# Reading a minibinder's interface with a phage tail assembly protein

The target is a phage tail assembly protein: MMADTVDFRLDYPVEFKGEKIEVLSFRRRKARDLVAMDAVKGDMAKTMAMYASMCGRPLPVIEDMDADDFERMVEATLPLMGKAAAVAAAVAERQAKEPASP

The starting design is an 88-residue minibinder: SKKEIKRLEEYLEALEKARKETKKEAKEQAEELEEEVEAMPEGEERDKAEKEVAYAVYLIGQGAFNIVHAIKVAKSRTRRKLAKAKAQ

This is the structural model for those sequences.
């Protein structure tokens, strides 16, 4: 079973219009998230717009993230991006949960 | 440790496989849609289908690009962890 949502906690919260945002809640990528990329130019800006759409936050929230948080978020949301990406993420998760390895 | 190095190397391998499969699936999806339109007789219906397919192919490409980018970020992070583990 593939993950339907990812709750991602920021190490460095983002303030937006007086709200301190500490957690971003992402859902599986939909076609409208891809369409959201048309509102901006540039590969990175388009990528940020997609993540903003996936978590229901305005683009500036994603743009103001700490760079390390952004990288962590990109990896954490990999299972939400498509079947092939979810398979790779499952490999990492399975190995981290091996109980008898130590 | 040797166990951590093996785990990270297995993850890198899985990520590379996912990258290749993502590109392959996107290309196959786009080609299938384009072939369906090319099989239609010329006319108004085909012209409409061509426009719809062009946008779908564009979205498929953008979607694949995002996945490939995410995989590259994950690989970069994993390589940094691997370098640290090997330096012990």
């Amino acid at each position: 079973m593939m993950a339907d949502t990812v709750d991602f906690r920021l190490d460095y919260p983002v303030e937006f219009k007086g709200e301190k945002i500490e957690v971003l809640s992402f859902r599986r990528r939909k076609a409208r998230d891809l369409v959201a990329m048309d509102a901006v130019k540039g590969d990175m800006a388009k990528t940020m717009a997609m993540y903003a759409s996936m978590c229901g936050r305005p683009l500036p929230v994603i743009e103001d993230m700490d760079a390390d948080d952004f990288e962590r978020m990109v990896e954490a949301t990999l299972p939400l991006m498509g079947k092939a990406a979810a398979v790779a993420a499952a490999v990492a998760e399975r190995q981290a949960k091996e109980p008898a390895s130590p | 440790s040797k166990k951590e190095i093996k785990r990270l190397e297995e993850y890198l391998e899985a990520l590379e496989k996912a990258r290749k499969e993502t590109k392959k699936e996107a290309k196959e999806q786009a080609e299938e849609l384009e072939e369906e339109v090319e099989a239609m007789p010329e006319g108004e219906e085909r012209d409409k289908a061509e426009k719809e397919v062009a946008y779908a192919v564009y979205l498929i490409g953008q979607g694949a690009f995002n996945i490939v980018h995410a995989i590259k970020v994950a690989k970069s992070r994993t390589r940094r962890k691997l370098a640290k583990a090997k330096a012990q």

All structures and outcomes here are computed rather than measured, with each change in binding reflecting how a structure prediction model rates that variant's interface.

## Along the binder's two helices

Binder G63, in helix 2, hydrogen-bonds through its backbone to target R29, so what does a methyl group do in G63A? This candidate scores below the starting design, which remains the parent, the best design so far and the base for further mutations. A63 keeps the bond and touches target L34, so perhaps the fit is too close for a side chain.

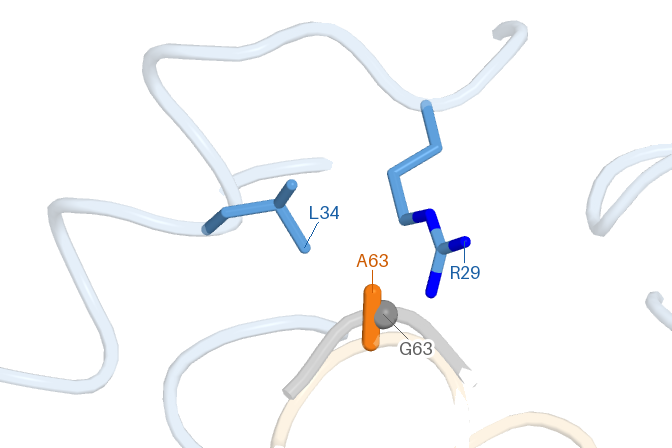
G63A beside target R29 and L34, with the old side chain gray, the new one orange and target residues blue. In every panel, a dashed line is a polar contact in that particular model; the text goes by what most predictions agree on, which may be fewer bonds.

Further along helix 2, A70 grazes target Y51, V74 and L78, while V73 rests against target E71 and V74. What if A70G/V73L shrinks one and enlarges the other? Predicted affinity is far lower. G70 loses Y51, L73 loses E71, and binder R77 no longer lies against target E75. Glycine may also loosen the helix, but the mutations' effects cannot be separated.

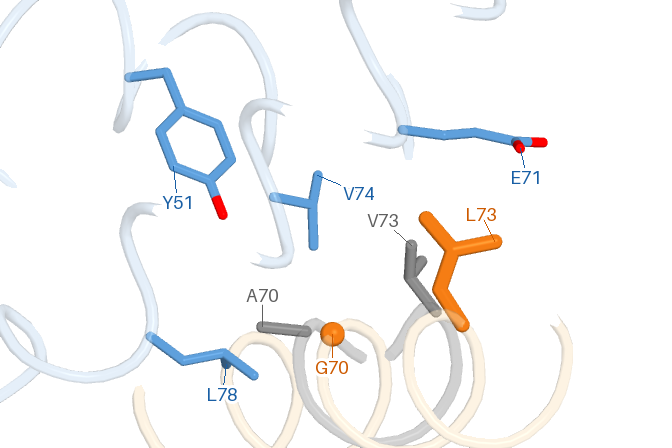
A70G/V73L with target Y51, E71, V74 and L78.

In helix 1, binder R7 leans on target Q95. Does removing its charge with R7L matter? The candidate scores about level with the parent and is not kept. Leucine touches Q95 too, suggesting that this contact needs no charge.

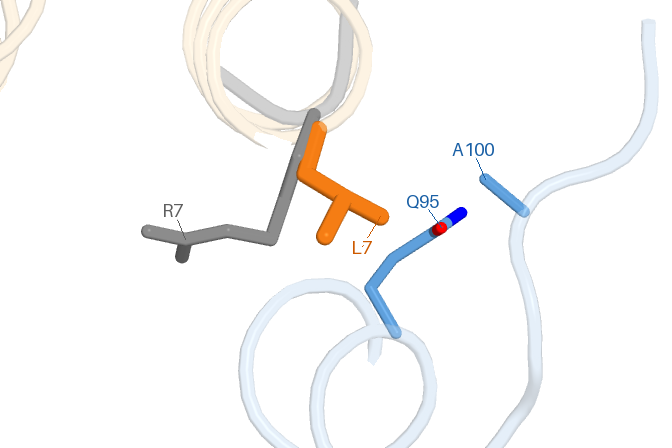
R7L near target Q95 and A100.

Binder R77, in helix 2, lies against target E71, R72 and E75, forming salt bridges with the glutamates. What follows from the charge reversal R77E? It comes out far behind in the prediction. The model cannot place the binder with confidence, plausibly because the new acid repels the acidic patch.

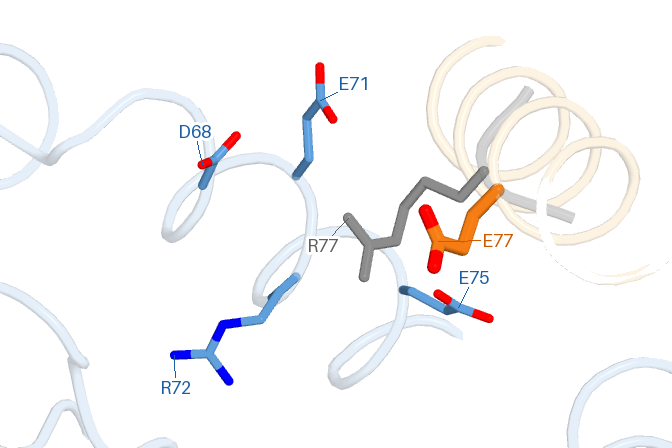
R77E with target D68, E71, R72 and E75.

How does A14T fare in helix 1, where alanine nestles against target A88 and V91? Predicted affinity is essentially unchanged, and the parent stays. T14 has no steady target contact, and binder I67 loses touch with target R29. The contacts do not explain why these losses are tolerated.

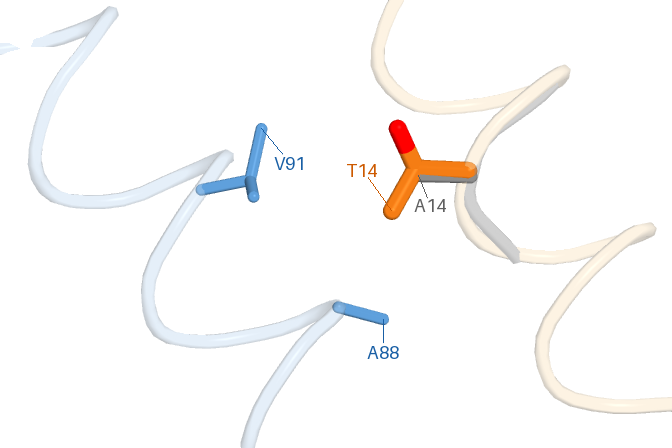
A14T beside target A88 and V91.

What about T22Y/R77H, which changes a helix 1 threonine that skims target A84 along with the arginine bridging target E71 and E75? The pair scores far below the parent, and no reliable binding arrangement emerges. Histidine, shorter and mostly neutral, probably cannot maintain the salt bridges, though the bulky tyrosine may contribute.

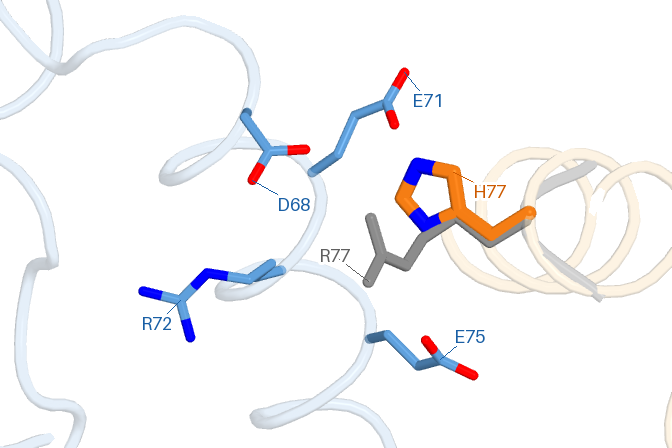
R77H, with the variant laid onto the parent's pose, near target D68, E71, R72 and E75.

Binder N66, in helix 2, contacts target M37 and M50 and hydrogen-bonds to target T47. What does the similarly shaped acid of N66D do? The candidate comes out about even and is set aside. D66 loses M37 but keeps M50 and the T47 bond, which may be enough to preserve the fit.

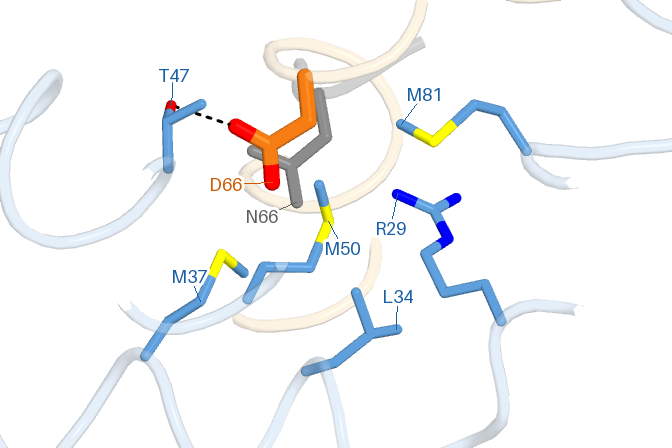
N66D among target R29, L34, M37, T47, M50 and M81.

E21 in helix 1 only brushes target A84, so what does the large ring of E21W change? Predicted affinity hardly moves, and the parent stands. W21 reaches target K83 while binder I67 loses its contact with target R29, possibly an even trade.

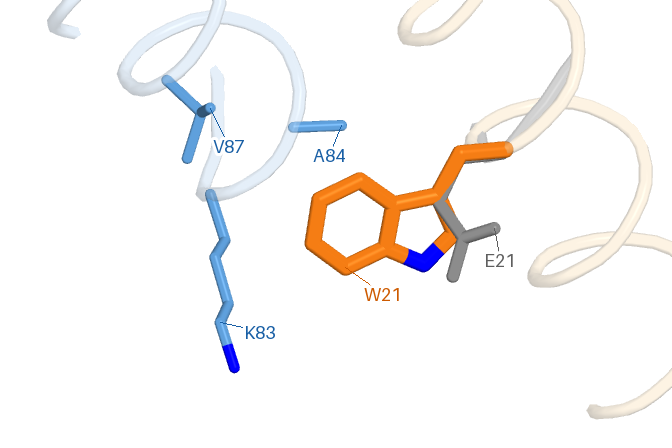
E21W near target K83, A84 and V87.

## The middle of helix 2 and the contacts around it

Binder I67 sits against target R29 and M81. What happens when I67T puts a smaller, polar residue there? It scores above the parent and becomes the new parent. T67 still touches M81 and now hydrogen-bonds to R29 and to the M81 backbone. Its hydroxyl probably satisfies polar groups that isoleucine could only cover.

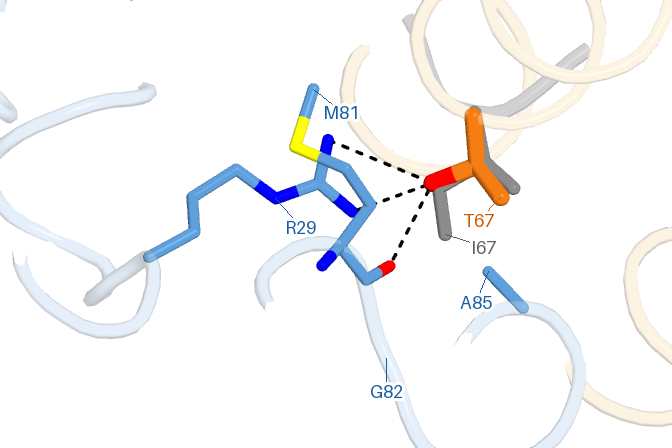
I67T with target R29, M81, G82 and A85.

Binder Y11, in helix 1, hydrogen-bonds to target E75 and touches target A92, while binder N66 bonds to target T47 and touches target M50. Where does Y11R/N66D land? Behind the parent in the prediction, so it is dropped. R11 forms a salt bridge with E75 and keeps A92, D66 adds target M37, and binder I71 gains target L78. Since N66D alone is neutral in the earlier parent, losing the aromatic ring is the likelier cause.

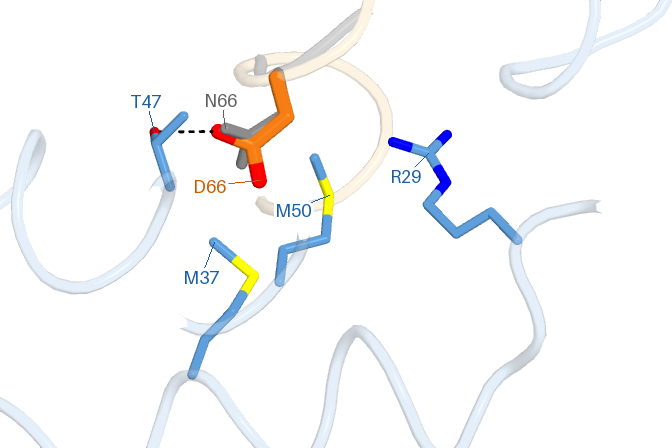
N66D, from Y11R/N66D, with target R29, M37, T47 and M50.

R77K keeps the positive charge where the binder meets target E71, R72 and E75. Are lysine and arginine interchangeable here? Predicted affinity is lower, and arginine stays. K77 retains only the contact and salt bridge with E75, although binder L15 gains target A88. Arginine's longer, forked side chain seems better able to span the glutamates.

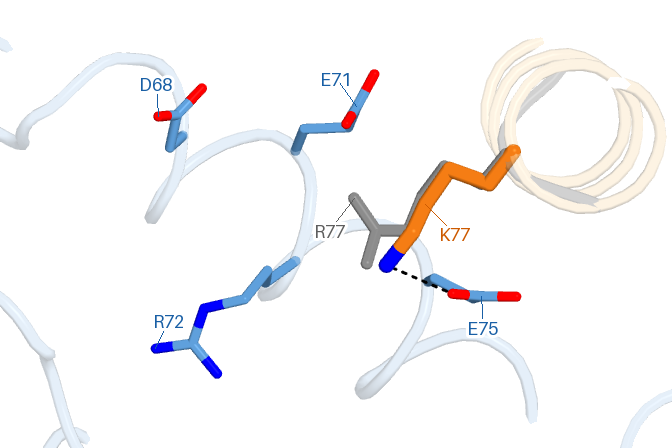
R77K facing target D68, E71, R72 and E75.

What comes of R7L/N66A, which replaces the arginine resting on target Q95 and the asparagine that bonds to target T47 and touches M50? The pair comes out ahead in the prediction, and both mutations are carried forward. A66 keeps M50 without the T47 bond, and L7 touches Q95 and adds a backbone hydrogen bond to it. Binder E10 trades its Q95 bond for a salt bridge with target R94, while binder Y11 and Y58 settle against target V91 and D38, respectively. R7L's earlier neutrality points toward N66A, perhaps because a small nonpolar residue suits the nearby methionines, but N66A is not tested alone.

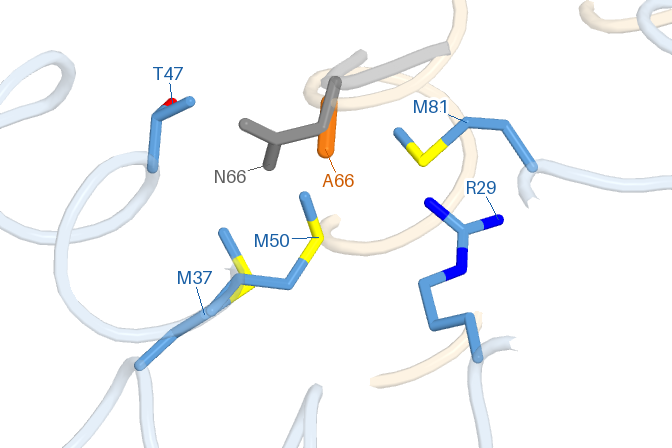
N66A, from R7L/N66A, among target R29, M37, T47, M50 and M81.

## Facing target E71, V74 and E75

Binder V73 contacts target E71 and V74. How does a polar amide do there, in V73N? It scores about the same as the parent and is not adopted. N73 keeps V74 and hydrogen-bonds to the E71 backbone, which may offset its less hydrophobic character. Binder E10 returns from target R94 to Q95, and binder Y11 loses target V91.

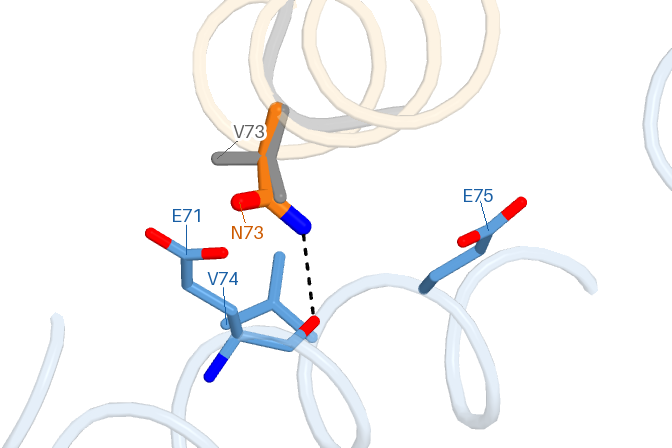
V73N beside target E71, V74 and E75.

Binder R77 still lies against target R72 and bridges E71 and E75. Does R77E behave differently in the current parent? Again, predicted affinity is far lower. This time there is a pose to inspect: E77 touches E75 and sits near the like charge of E71, and binder Y11 loses its bond to E75. Repulsion in place of salt bridges is the likely reason.

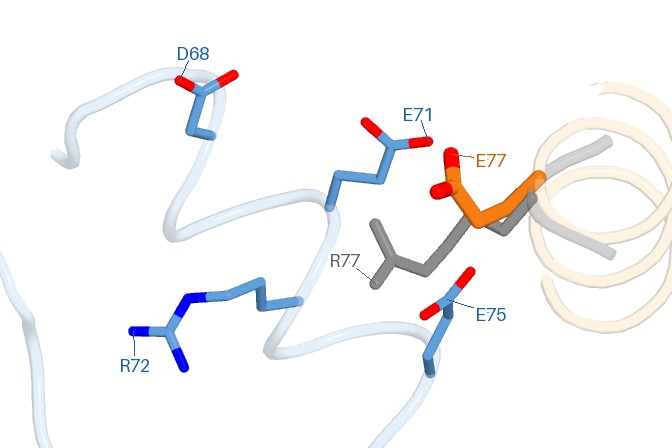
R77E near target D68, E71, R72 and E75.

And if V73I adds a carbon to the binder valine lying against target E71 and V74? Predicted affinity is higher, making this the new parent. I73 keeps only V74, while binder F65 gains target M37 and binder H69 gains target D43. In helix 1, E10 switches from target R94 to Q95, L7 loses its backbone bond, and Y11 loses target V91. A slightly larger residue with valine's branching may seat helix 2 better; leucine, tried only alongside A70G, offers no clean comparison.

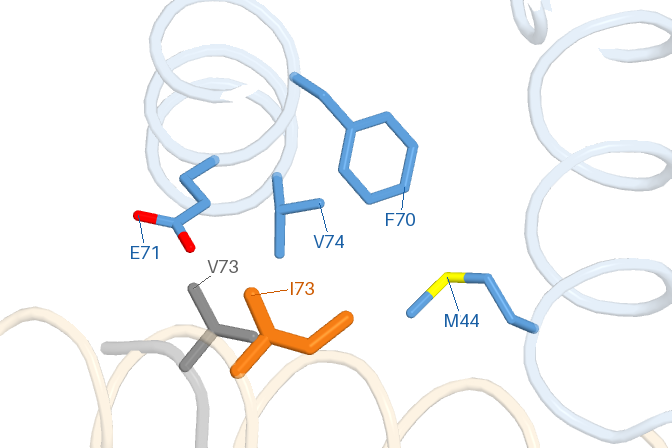
V73I with target M44, F70, E71 and V74.

Next door, binder A74 rests on target E75. What does A74K achieve by offering that glutamate a positive charge? The candidate scores far below the parent. K74 does form the salt bridge and also touches target L78, but helix 1 loses the bonds from E10 to target Q95 and from Y11 to target E75, along with A14's contact with target A88. The long side chain probably crowds helix 1 out of position.

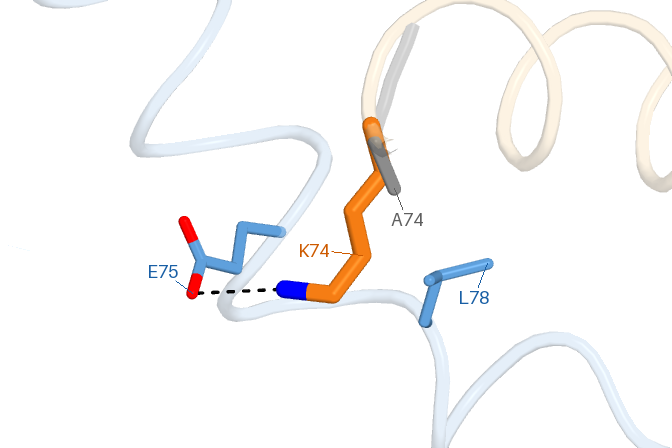
A74K, with the old binder laid onto the new pose, beside target E75 and L78.

## Near the binder's ends

E10, in helix 1, hydrogen-bonds to target Q95 in this parent. What is the effect of the shorter, neutral side chain of E10N? The prediction is roughly a tie, so glutamate stays. N10 only grazes target V91 and Q95, while binder L59, Q62 and F65 gain target A31, L34 and K46, respectively. Either the bond matters little or these contacts compensate.

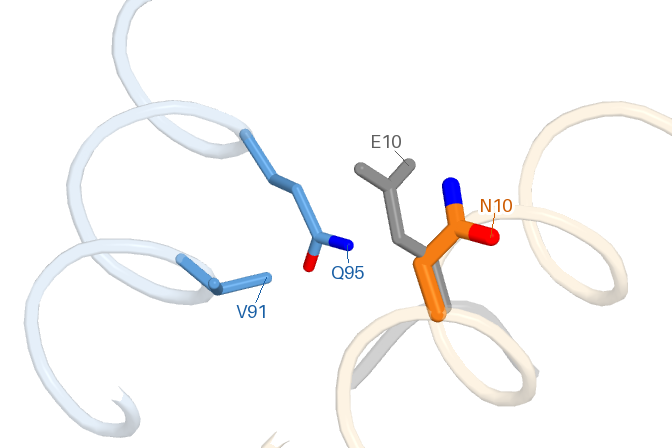
E10N near target V91 and Q95.

Binder K3 touches target A100 from the start of helix 1. How does proline fare there, in K3P? Predicted affinity is much the same, and the mutation is not kept. P3 makes no lasting target contact, suggesting that this one is dispensable, and a helix's first turn often tolerates proline.

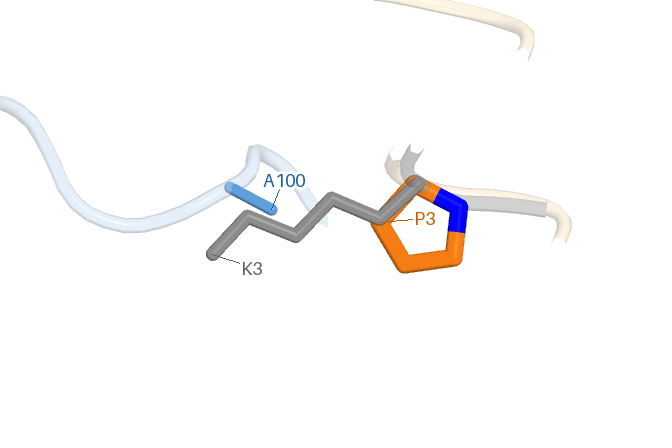
K3P with target A100.

Binder K81, in helix 2, has only a glancing contact with target E75. What does the charge reversal K81E do? It comes out neither ahead nor behind, leaving the parent in place. E81 holds no steady contact and is probably too peripheral for its charge to count. Binder L59, Q62 and F65 again pick up target A31, L34 and K46.

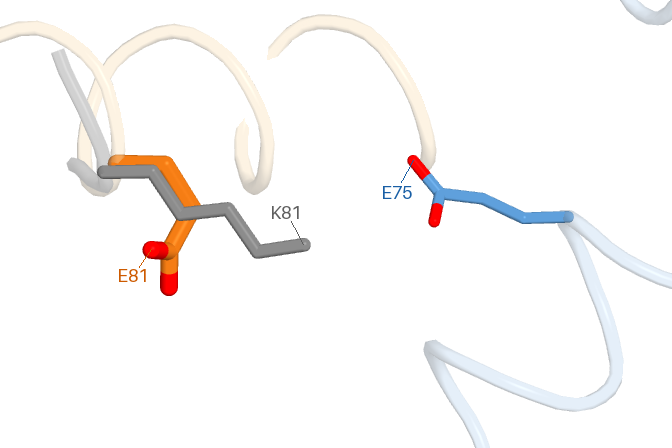
K81E near target E75.

## The whole interface

The best design carries R7L/N66A/I67T/V73I, scores far above the start and has a confidently predicted interface.

Its sequence is: SKKEIKLLEEYLEALEKARKETKKEAKEQAEELEEEVEAMPEGEERDKAEKEVAYAVYLIGQGAFATVHAIKIAKSRTRRKLAKAKAQ

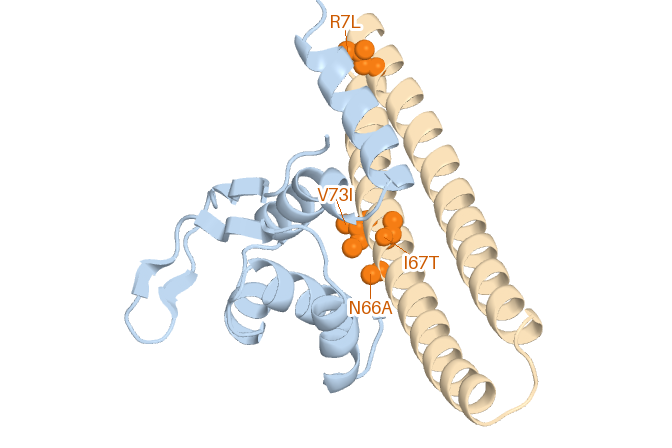
The final complex, with the target pale blue, the binder pale orange and the side chains that differ from the start as orange spheres.

What, then, does this target want? The predictions favor arginine at binder position 77, which in the final model forms salt bridges with target D68, E71 and E75. They favor a small hydrogen-bonding threonine at 67, facing target R29 and the M81 backbone, and a hydrophobic isoleucine at 73 against target V74. Alanine at 66, beside target M37 and M50, is favored at least together with leucine at 7. Tyrosine at 11 appears worth keeping for its fit with target E75 and A92.

Binder positions 3, 10, 14, 21 and 81 tolerate the mutations tried, without predicted gain. Elsewhere the predictions favor restraint: keep glycine at 63 and alanine at 74, avoid the A70G/V73L pair, and avoid replacing R77, especially with an acid. Even a new salt bridge can accompany lower predicted affinity when neighboring contacts are lost.